# A nanobody against an AsnC family protein

Target, an AsnC family protein from Actinomycetes: MVDTTTNDPNDPVGHLVALRAVAEARRDLDDREYFHVLQARALGVSWEGIASALGVSRQAVHRRFRRRIAGDALATS

Starting nanobody (VHH): QVQLVESGGGLVQPGGSLRLSCAASGFTISTFNMGWYRQAPGKQRELVARFDTGGTPLYADSVKGRFTISGDNAKNTVYLQMNSLKPEDTAVYYCNALKEIDFESDEAIIYWGQGTQVTVSS

Structure prediction before any mutation:
């Protein structure tokens, strides 16, 4: 059984490529958002101010950035 | 006493390179989020480069592909390698240390260096 990848529009591989592009774009947007959050925090902006700017609750900001906030020390080694 | 000391600034021609250093004392850089900011005359201070979770760097769009942030925990020092410099990169460059203490109270520790001048001119 030979599995051949083509540019056939009915080939599901084309949809997987598109999904990877969507995931990359989402990751870029998340990075840009966090970049501005870090800038704001270094300038003394409150988490409430950040949440208001994003149109979400303070708790939602915490859930969204918890992993990044907890692991944002410079290199651990 | 806490101190961040930037060095490595200077005058350079367009297309040139500089390496900035930020030596930290009074705290351990590995427990802080370290970054570089810059401020041109008459403009607001802007984030240039910063570490993300796990040490992956984040860059301003204007410097991507040209600048590289790195750190040396043994020397307690952070670096900014700046290549392909342009006149618009002219600014005072500041080292910043940020450590979030308590999300609920907004408590954080924020340290700034005194800055080092970078001038890109023909």
């Amino acid at each position: 059984m030979v599995d051949t990848t083509t540019n056939d529009p009915n080939d599901p591989v084309g949809h997987l490529v598109a999904l990877r592009a969507v995931a990359e774009a989402r990751r870029d947007l998340d990075d840009r958002e966090y970049f501005h959050v870090l800038q704001a925090r270094a300038l003394g902006v409150s988490w409430e101010g950040i949440a208001s700017a994003l149109g979400v609750s303070r708790q939602a900001v915490h859930r969204r950035f918890r992993r990044r906030i907890a692991g944002d020390a410079l290199a651990t080694s | 006493q806490v101190q961040l000391v930037e060095s490595g600034g200077g005058l350079v021609q367009p297309g040139g390179s500089l390496r900035l250093s930020c030596a930290a004392s009074g705290f351990t850089i590995s427990t802080f989020n370290m970054g570089w900011y810059r401020q041109a005359p008459g403009k607001q201070r802007e984030l240039v480069a910063r570490f993300d979770t796990g040490g992956t760097p984040l860059y301003a769009d204007s410097v991507k592909g040209r600048f590289t942030i790195s750190g040396d925990n043994a020397k307690n020092t952070v670096y900014l390698q700046m290549n392909s410099l342009k006149p618009e990169d002219t600014a005072v460059y500041y080292c910043n240390a940020l450590k979030e203490i308590d999300f609920e109270s907004d408590e954080a520790i924020i340290y700034w260096g005194q800055g080092t001048q970078v001038t890109v001119s023909s």

The site has three parts. A target helix carrying Tyr34, Phe35, Leu38 and Ala42 faces the binder's framework and second complementarity-determining loop, CDR2. A basic and aromatic patch around target Arg41, Trp47, Arg58 and His62 receives CDR3. The target loop from Arg68 to Asp72 runs beside CDR1 and CDR2.

All structures and changes in binding here are computed by a model that scores predicted interfaces, and none is measured. Each step mutates the template, meaning the best binder so far. Numbering is sequential along each chain and follows no antibody scheme.

## CDR3 and the face of the target helix

The first step combines T53V and F103W. Binder Thr53 hydrogen-bonds to the backbone of target Arg68 and touches Gly71, while Phe103 rests against target Trp47, Arg58 and His62. The variant scores below the template. It cannot be placed reliably on the target, so contacts do not explain the loss.

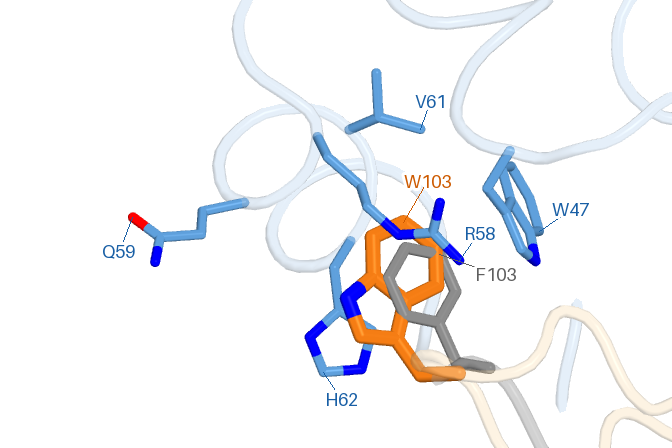
F103W, with the old side chain in gray, the new one in orange and target residues, including Trp47, Arg58 and His62, in blue. These views use one predicted model apiece and draw its polar contacts as dashes; only those that persist from model to model count as bonds in the text.

F103L changes the same ring, together with F32K at a binder position that only grazes target Asp72. This pair is predicted to be strongly deleterious, and no dependable pose emerges. Leucine may cover the aromatic patch less well than a flat ring, though an added lysine near this arginine-rich site could also be responsible.

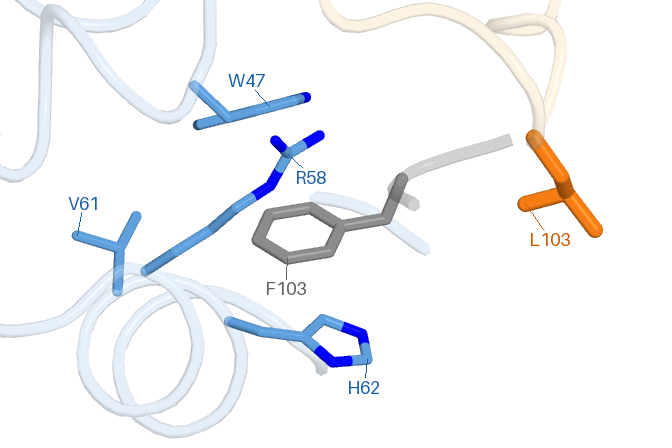
F103L laid onto the template's pose, beside target Trp47, Arg58 and His62.

R50D and I110V address the helix, where binder Arg50 lies against target Leu38 and Ile110 against target Ala42. The variant scores above the starting design and becomes the template. Both new residues keep those partners, but the pose shifts. Binder Asn33 gains a hydrogen bond to target Tyr34, the backbone of binder Leu47 gains one to target Gln39, and binder Asp52 is no longer close to the like charge of target Asp31. Removing the long arginine plausibly lets the surfaces settle together, although neither mutation is tested alone.

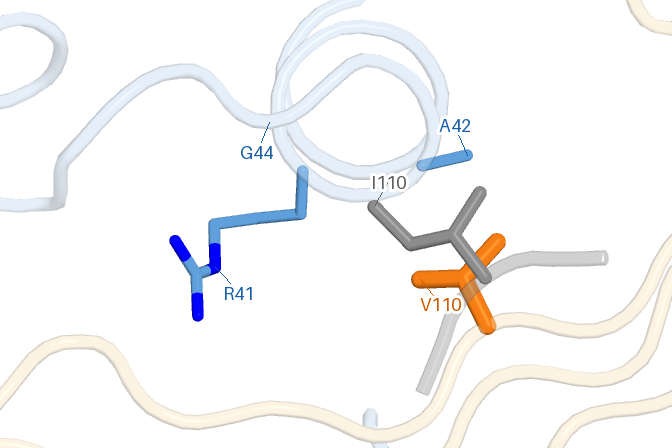
I110V beside target Arg41, Ala42 and Gly44.

Within CDR3, E100H accompanies F103Y. Binder Glu100 forms a salt bridge with target Arg41 and touches Trp47 and Ile69, while Phe103 still occupies its patch. The pair is predicted to be deleterious. His100 retains the packing and bonds to the target loop's backbone, but the salt bridge disappears, and Tyr103 keeps only target His62. Either loss could account for the result.

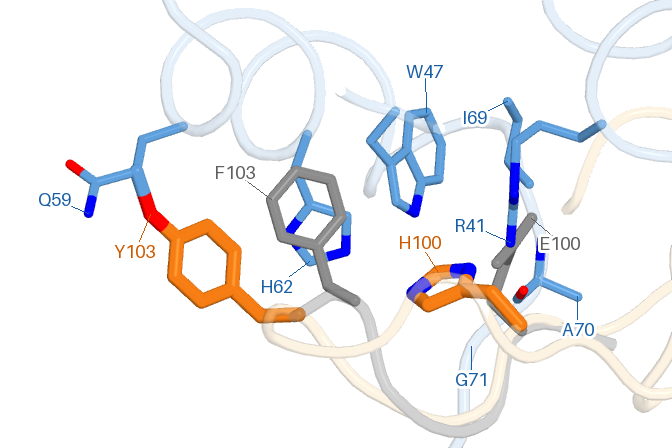
E100H and F103Y among target Arg41, Trp47, His62 and Ile69.

D50Y replaces the aspartate on target Leu38, and N96G removes a side chain that brushes target Ala42. The predicted effect is neutral, and the template stays. Tyr50 reaches target Phe35 as well as Leu38, but binder Asn33 loses its bond to target Tyr34. The added packing may simply offset the lost polar contact.

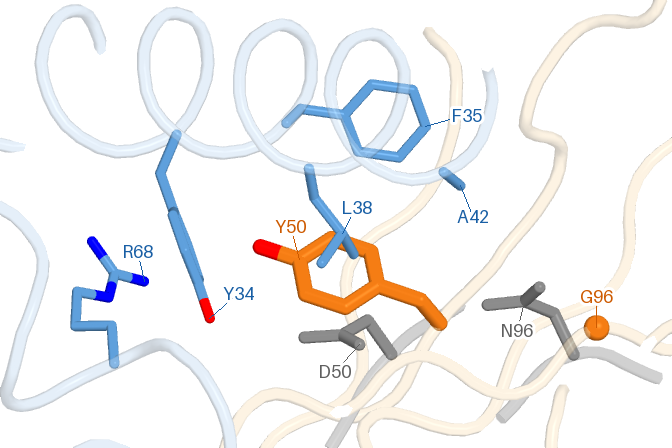
D50Y and N96G with target Tyr34, Phe35, Leu38 and Ala42.

## Polar contacts in CDR1 and CDR3

The next step pairs N33L with L98Q. Binder Asn33 hydrogen-bonds to target Tyr34 and the backbone of Ala70, while Leu98 lies at the fringe of target Leu38, Arg41 and Ile69. The variant scores far below the template and has no reliable pose. A leucine side chain cannot supply Asn33's hydrogen bonds, and glutamine brings polarity into a partly hydrophobic space, so both may contribute.

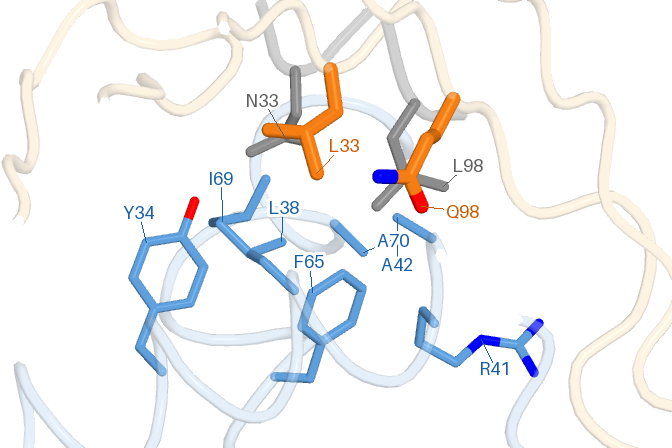
N33L and L98Q with target Tyr34, Leu38, Arg41, Ile69 and Ala70.

T53Q and D106Y follow. Binder Thr53 now only skims the target loop. Binder Asp106 forms a salt bridge with target Arg58, hydrogen-bonds to the backbone of Trp47, touches Ser46 and bonds through its own backbone to Arg41. The combination is predicted to be strongly deleterious, with no credible placement on the target. A likely cause is that a bulky, neutral tyrosine cannot reproduce the contacts of a small carboxylate.

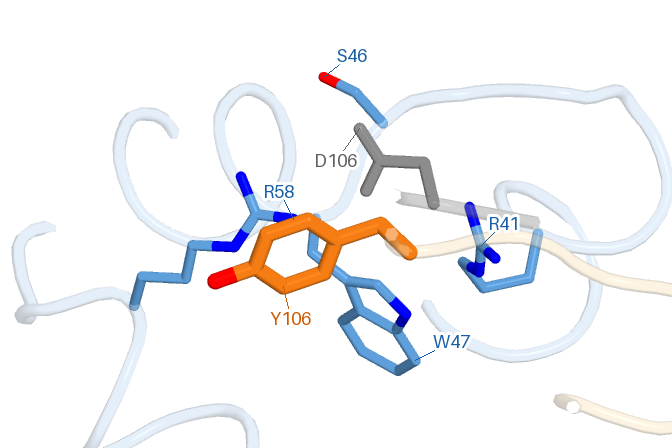
D106Y superimposed on the template's pose, with target Arg41, Ser46, Trp47 and Arg58.

D106Q alters that same network, alongside L58Y at a binder leucine that covers target Asp31, Tyr34 and Phe35. The score falls far below the template's, and the pose is uncertain. Glutamine can still hydrogen-bond, but it is longer than aspartate and lacks the charge to pair with target Arg58. The tyrosine might also crowd the helix.

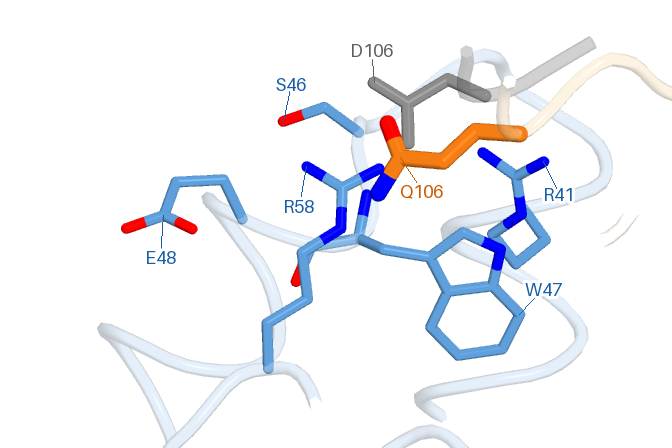
D106Q laid onto the template's pose, near target Arg41, Trp47, Glu48 and Arg58.

N33D puts a charge on the binder residue linking target Tyr34 and Ala70, and Y59E adds another where tyrosine lightly meets target Phe35. These mutations are predicted to be strongly deleterious. With no trustworthy pose, the reason is conjectural: aspartate lacks asparagine's hydrogen-bond donor, which a backbone carbonyl in the target loop may need.

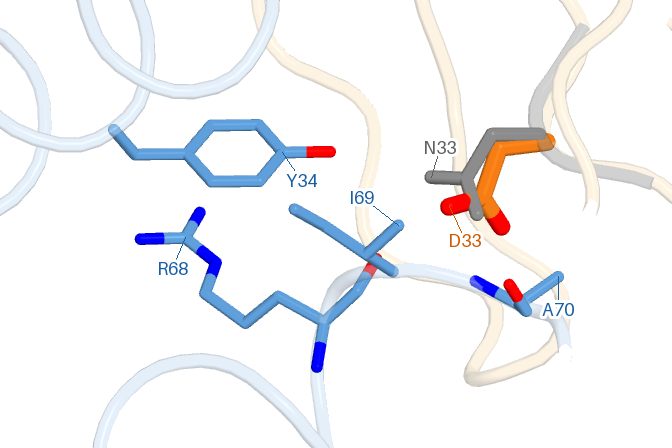
N33D placed on the template's pose, beside target Tyr34, Arg68, Ile69 and Ala70.

## Packing around target Leu38 and Trp47

D50F and E100F exchange two binder acids for rings, one at target Leu38 and the other at the salt bridge to target Arg41. The variant scores below the template. Phe50 spreads over target Tyr34, Phe35 and Leu38, and Phe100 over target Leu38, Arg41, Trp47 and Ile69. However, the salt bridge is gone, binder Asn33 loses its bond to target Tyr34, and binder Leu58 leaves the helix's two rings. Extra hydrophobic surface apparently does not repay these losses.

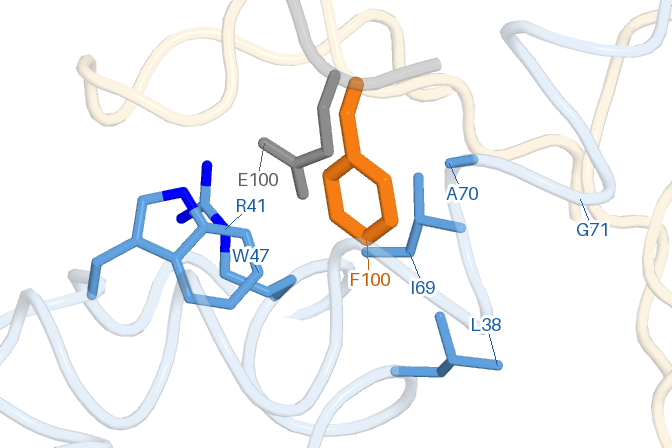
E100F among target Leu38, Arg41, Trp47 and Ile69.

N33S shortens the binder's link between target Tyr34 and Ala70, while F103Y adds a hydroxyl to the ring on target Trp47, Arg58 and His62. The step is predicted to be neutral and is not retained. Ser33 keeps the bond to the target Ala70 backbone, and Tyr103 contacts target Trp47, His62 and Arg66. A small hydrogen-bond donor thus seems sufficient at position 33. Tyrosine's acceptability here also points suspicion toward E100H in the earlier pairing.

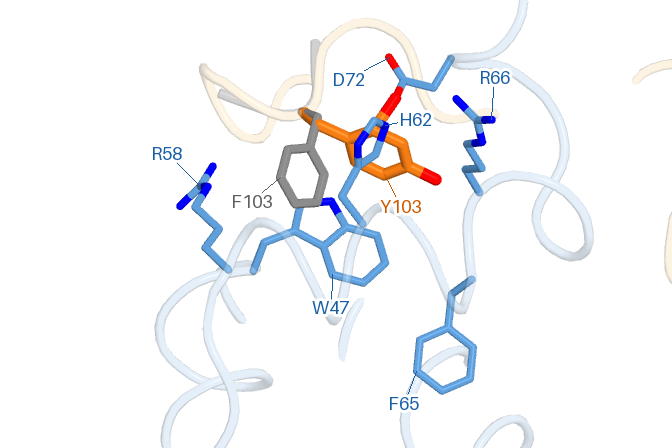
F103Y with target Trp47, Arg58, His62 and Arg66.

Y59N and L98Y change two binder residues with marginal contacts, the first near target Phe35 and the second near target Leu38, Arg41, Ile69 and Ala70. The variant scores about level with the template, which is kept. Tyr98 now presses against target Leu38, Arg41 and Ile69, and binder Thr53 closes on the target loop. There seems to be room for a ring, but the contacts do not explain why it brings no gain.

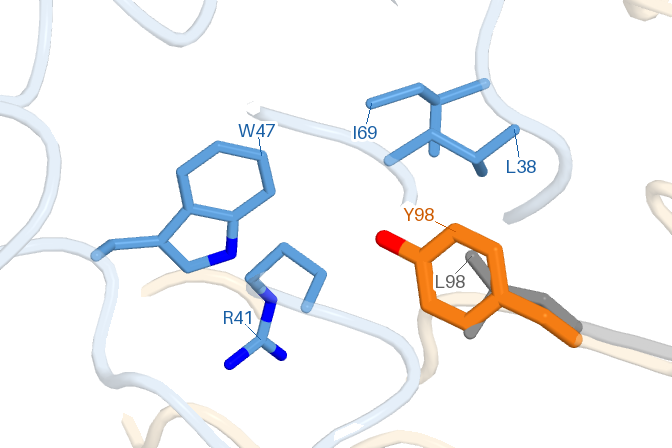
L98Y beside target Leu38, Arg41, Trp47 and Ile69.

L58V trims the binder leucine lying on target Asp31, Tyr34 and Phe35, and F103W enlarges the ring on target Trp47, Arg58 and His62. Together they are predicted to be beneficial, and both enter the template. Val58 holds on to target Tyr34 and Phe35. Trp103 keeps target Trp47 and His62, preserves its backbone bond to Arg58 and extends to Phe65 and Arg66. The broader indole probably fills this patch more completely, although valine may share the credit. Since F103W scores below the start when paired with T53V, any advantage appears to depend on context.

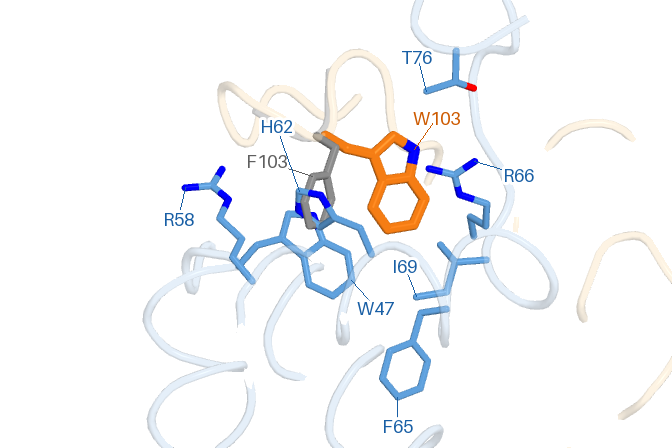
F103W among target Trp47, Arg58, His62, Phe65 and Arg66.

## The target loop and the charges of CDR3

K99Y comes with E100K. Binder Lys99 touches target Gly71, while Glu100 pairs with target Arg41 and hydrogen-bonds to Trp47 and the loop backbone. The result scores below the template. Tyr99 finds no lasting partner, and Lys100 touches only target Asp72. Binder Ile101 picks up contacts with target Trp47 and Asp72, but binder Trp103 loses its backbone bond to target Arg58. Reversing the charge beside an arginine plausibly forces CDR3 to rearrange.

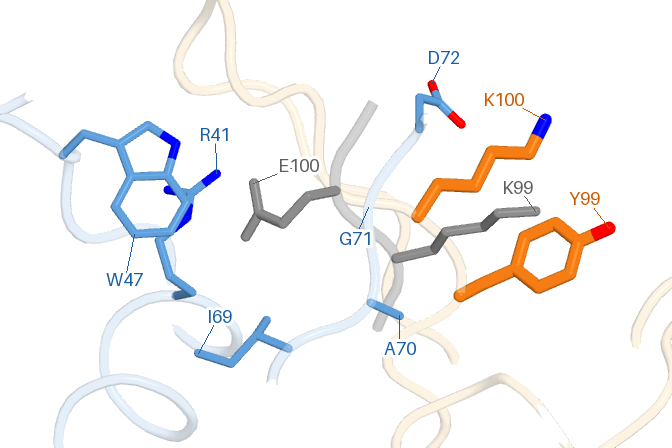
K99Y and E100K with target Arg41, Trp47, Gly71 and Asp72.

F32R alters a binder ring that scarcely reaches target Ala70, and D106N turns the partner of target Arg58 into an amide. The prediction is strongly deleterious, and the complex has no well-defined pose. Asparagine nearly matches aspartate in shape, which suggests that charge matters at position 106. The new arginine remains a suspect too, as does the earlier lysine at position 32.

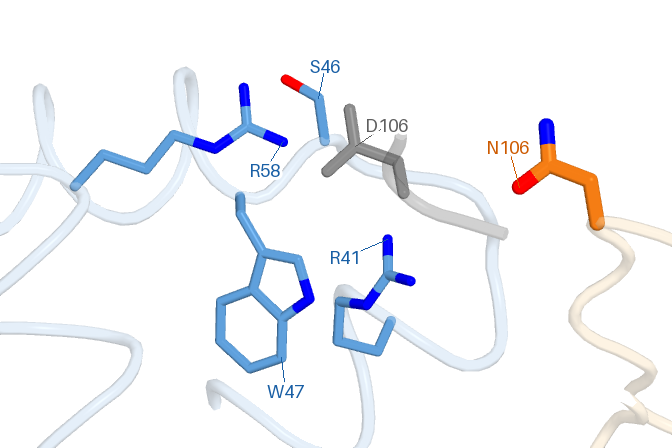
D106N overlaid on the template's pose, with target Arg41, Ser46, Trp47 and Arg58.

I101W and E107A concern binder residues in only glancing contact with target Asp72 and Arg41, respectively. This variant scores far below the template and cannot be positioned with confidence. Such faint contacts do not explain so large a loss. The mutations may disturb the shape of CDR3 or weaken its attraction to the basic patch.

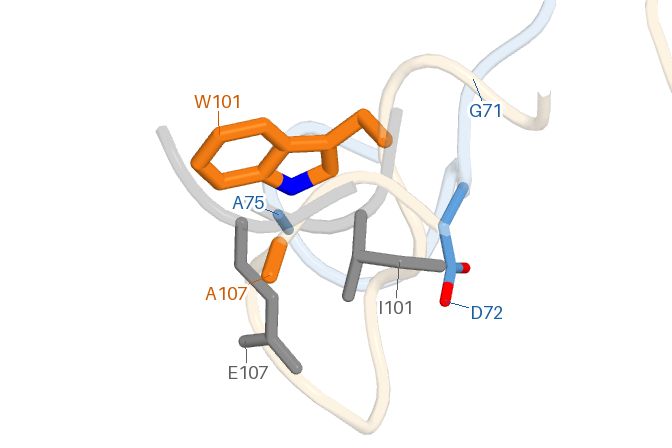
I101W and E107A laid onto the template's pose, with target Gly71, Asp72 and Ala75.

T53V is next combined with K99R, at binder residues resting on target Ala70 and Gly71, respectively. The pair is predicted to be beneficial and is carried forward. Val53 lies along target Arg68, Ile69 and Ala70, with a backbone-to-backbone hydrogen bond to Arg68. Arg99 covers target Ala70 and Gly71 and forms a salt bridge with Asp72, while binder Trp103 gains target Ile69. The two mutations seem to hold the loop at both ends. Valine's different fate in the first step may reflect its partner mutation or the earlier pose.

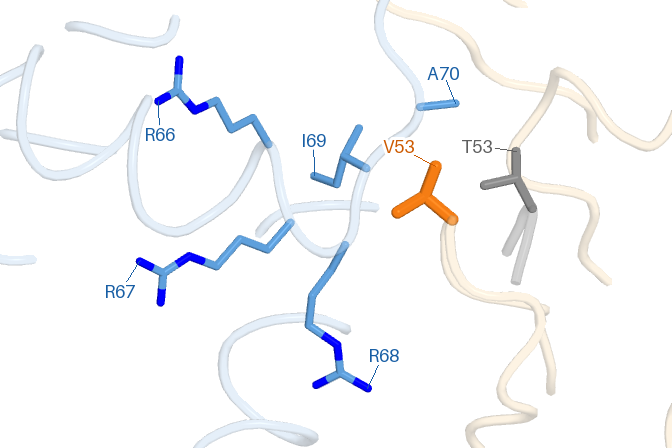
T53V beside target Arg68, Ile69 and Ala70.

## The helix contact and the rim

T31S modifies a binder residue at the edge of target Ala70, and D50G removes a side chain that now hydrogen-bonds to target Tyr34 and touches Leu38. The outcome is predicted to be neutral, leaving the template in place. Ser31 stays peripheral and Gly50 makes no stable contact, but the backbone of binder Phe51 bonds to target Tyr34, perhaps in compensation. Any benefit from R50D may therefore owe more to losing arginine than to gaining aspartate.

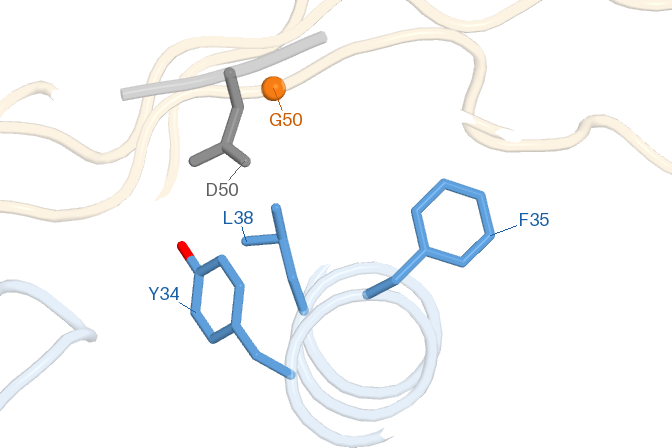
D50G with target Tyr34, Phe35 and Leu38.

T31I and E107D vary two rim positions of the binder, which make slight contact with target Ala70 and Arg41, respectively. The variant scores about the same as the template and is not adopted. Neither new side chain engages the target any further. Keeping an acid at position 107 may help explain the tolerance.

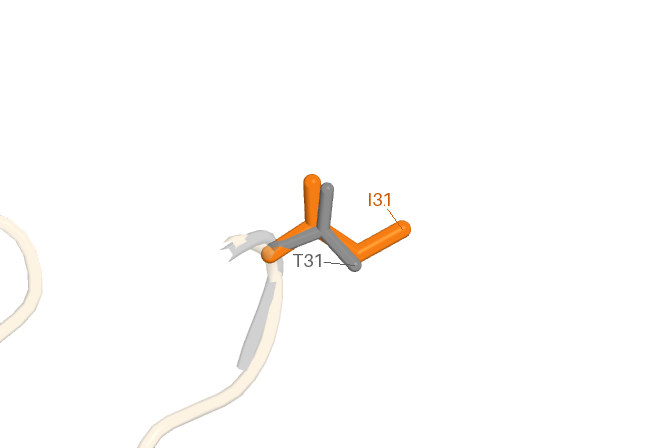
T31I, with no target residue close enough to be drawn.

## The assembled interface

The best design carries R50D, T53V, L58V, K99R, F103W and I110V. It scores far above the starting nanobody, and its interface is predicted with moderate confidence.

Final sequence: QVQLVESGGGLVQPGGSLRLSCAASGFTISTFNMGWYRQAPGKQRELVADFDVGGTPVYADSVKGRFTISGDNAKNTVYLQMNSLKPEDTAVYYCNALREIDWESDEAIVYWGQGTQVTVSS

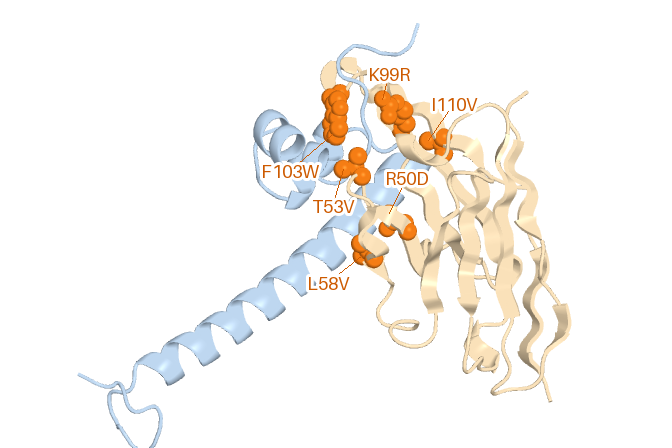
The whole final complex, with the target in pale blue, the binder in pale orange and side chains that differ from the start as orange spheres.

Because the mutations come in pairs, preferences at single positions are inferences. Against the target's basic and aromatic patch, the predictions favor a large ring flanked by acids: binder Glu100 paired with target Arg41, binder Asp106 paired with target Arg58, and an aromatic residue at 103, tryptophan in the best design.

Along the target loop, they favor a small, neutral hydrogen-bond donor at binder position 33, and valine at 53 together with an arginine at 99 that reaches target Asp72. On the helix, modest hydrophobic side chains such as binder Leu47, Val58 and Val110 suffice, while position 50 accepts aspartate, glycine or tyrosine.

The predictions disfavor variants that give up either acid at 100 or 106, place leucine at 103, or put leucine or aspartate at 33. A positive charge at 32 and the pairing of I101W with E107A also warrant caution. Added rings at 50 or 98 make more contacts without a predicted gain, so extra packing is a poor reason to sacrifice a salt bridge or hydrogen bond at this site.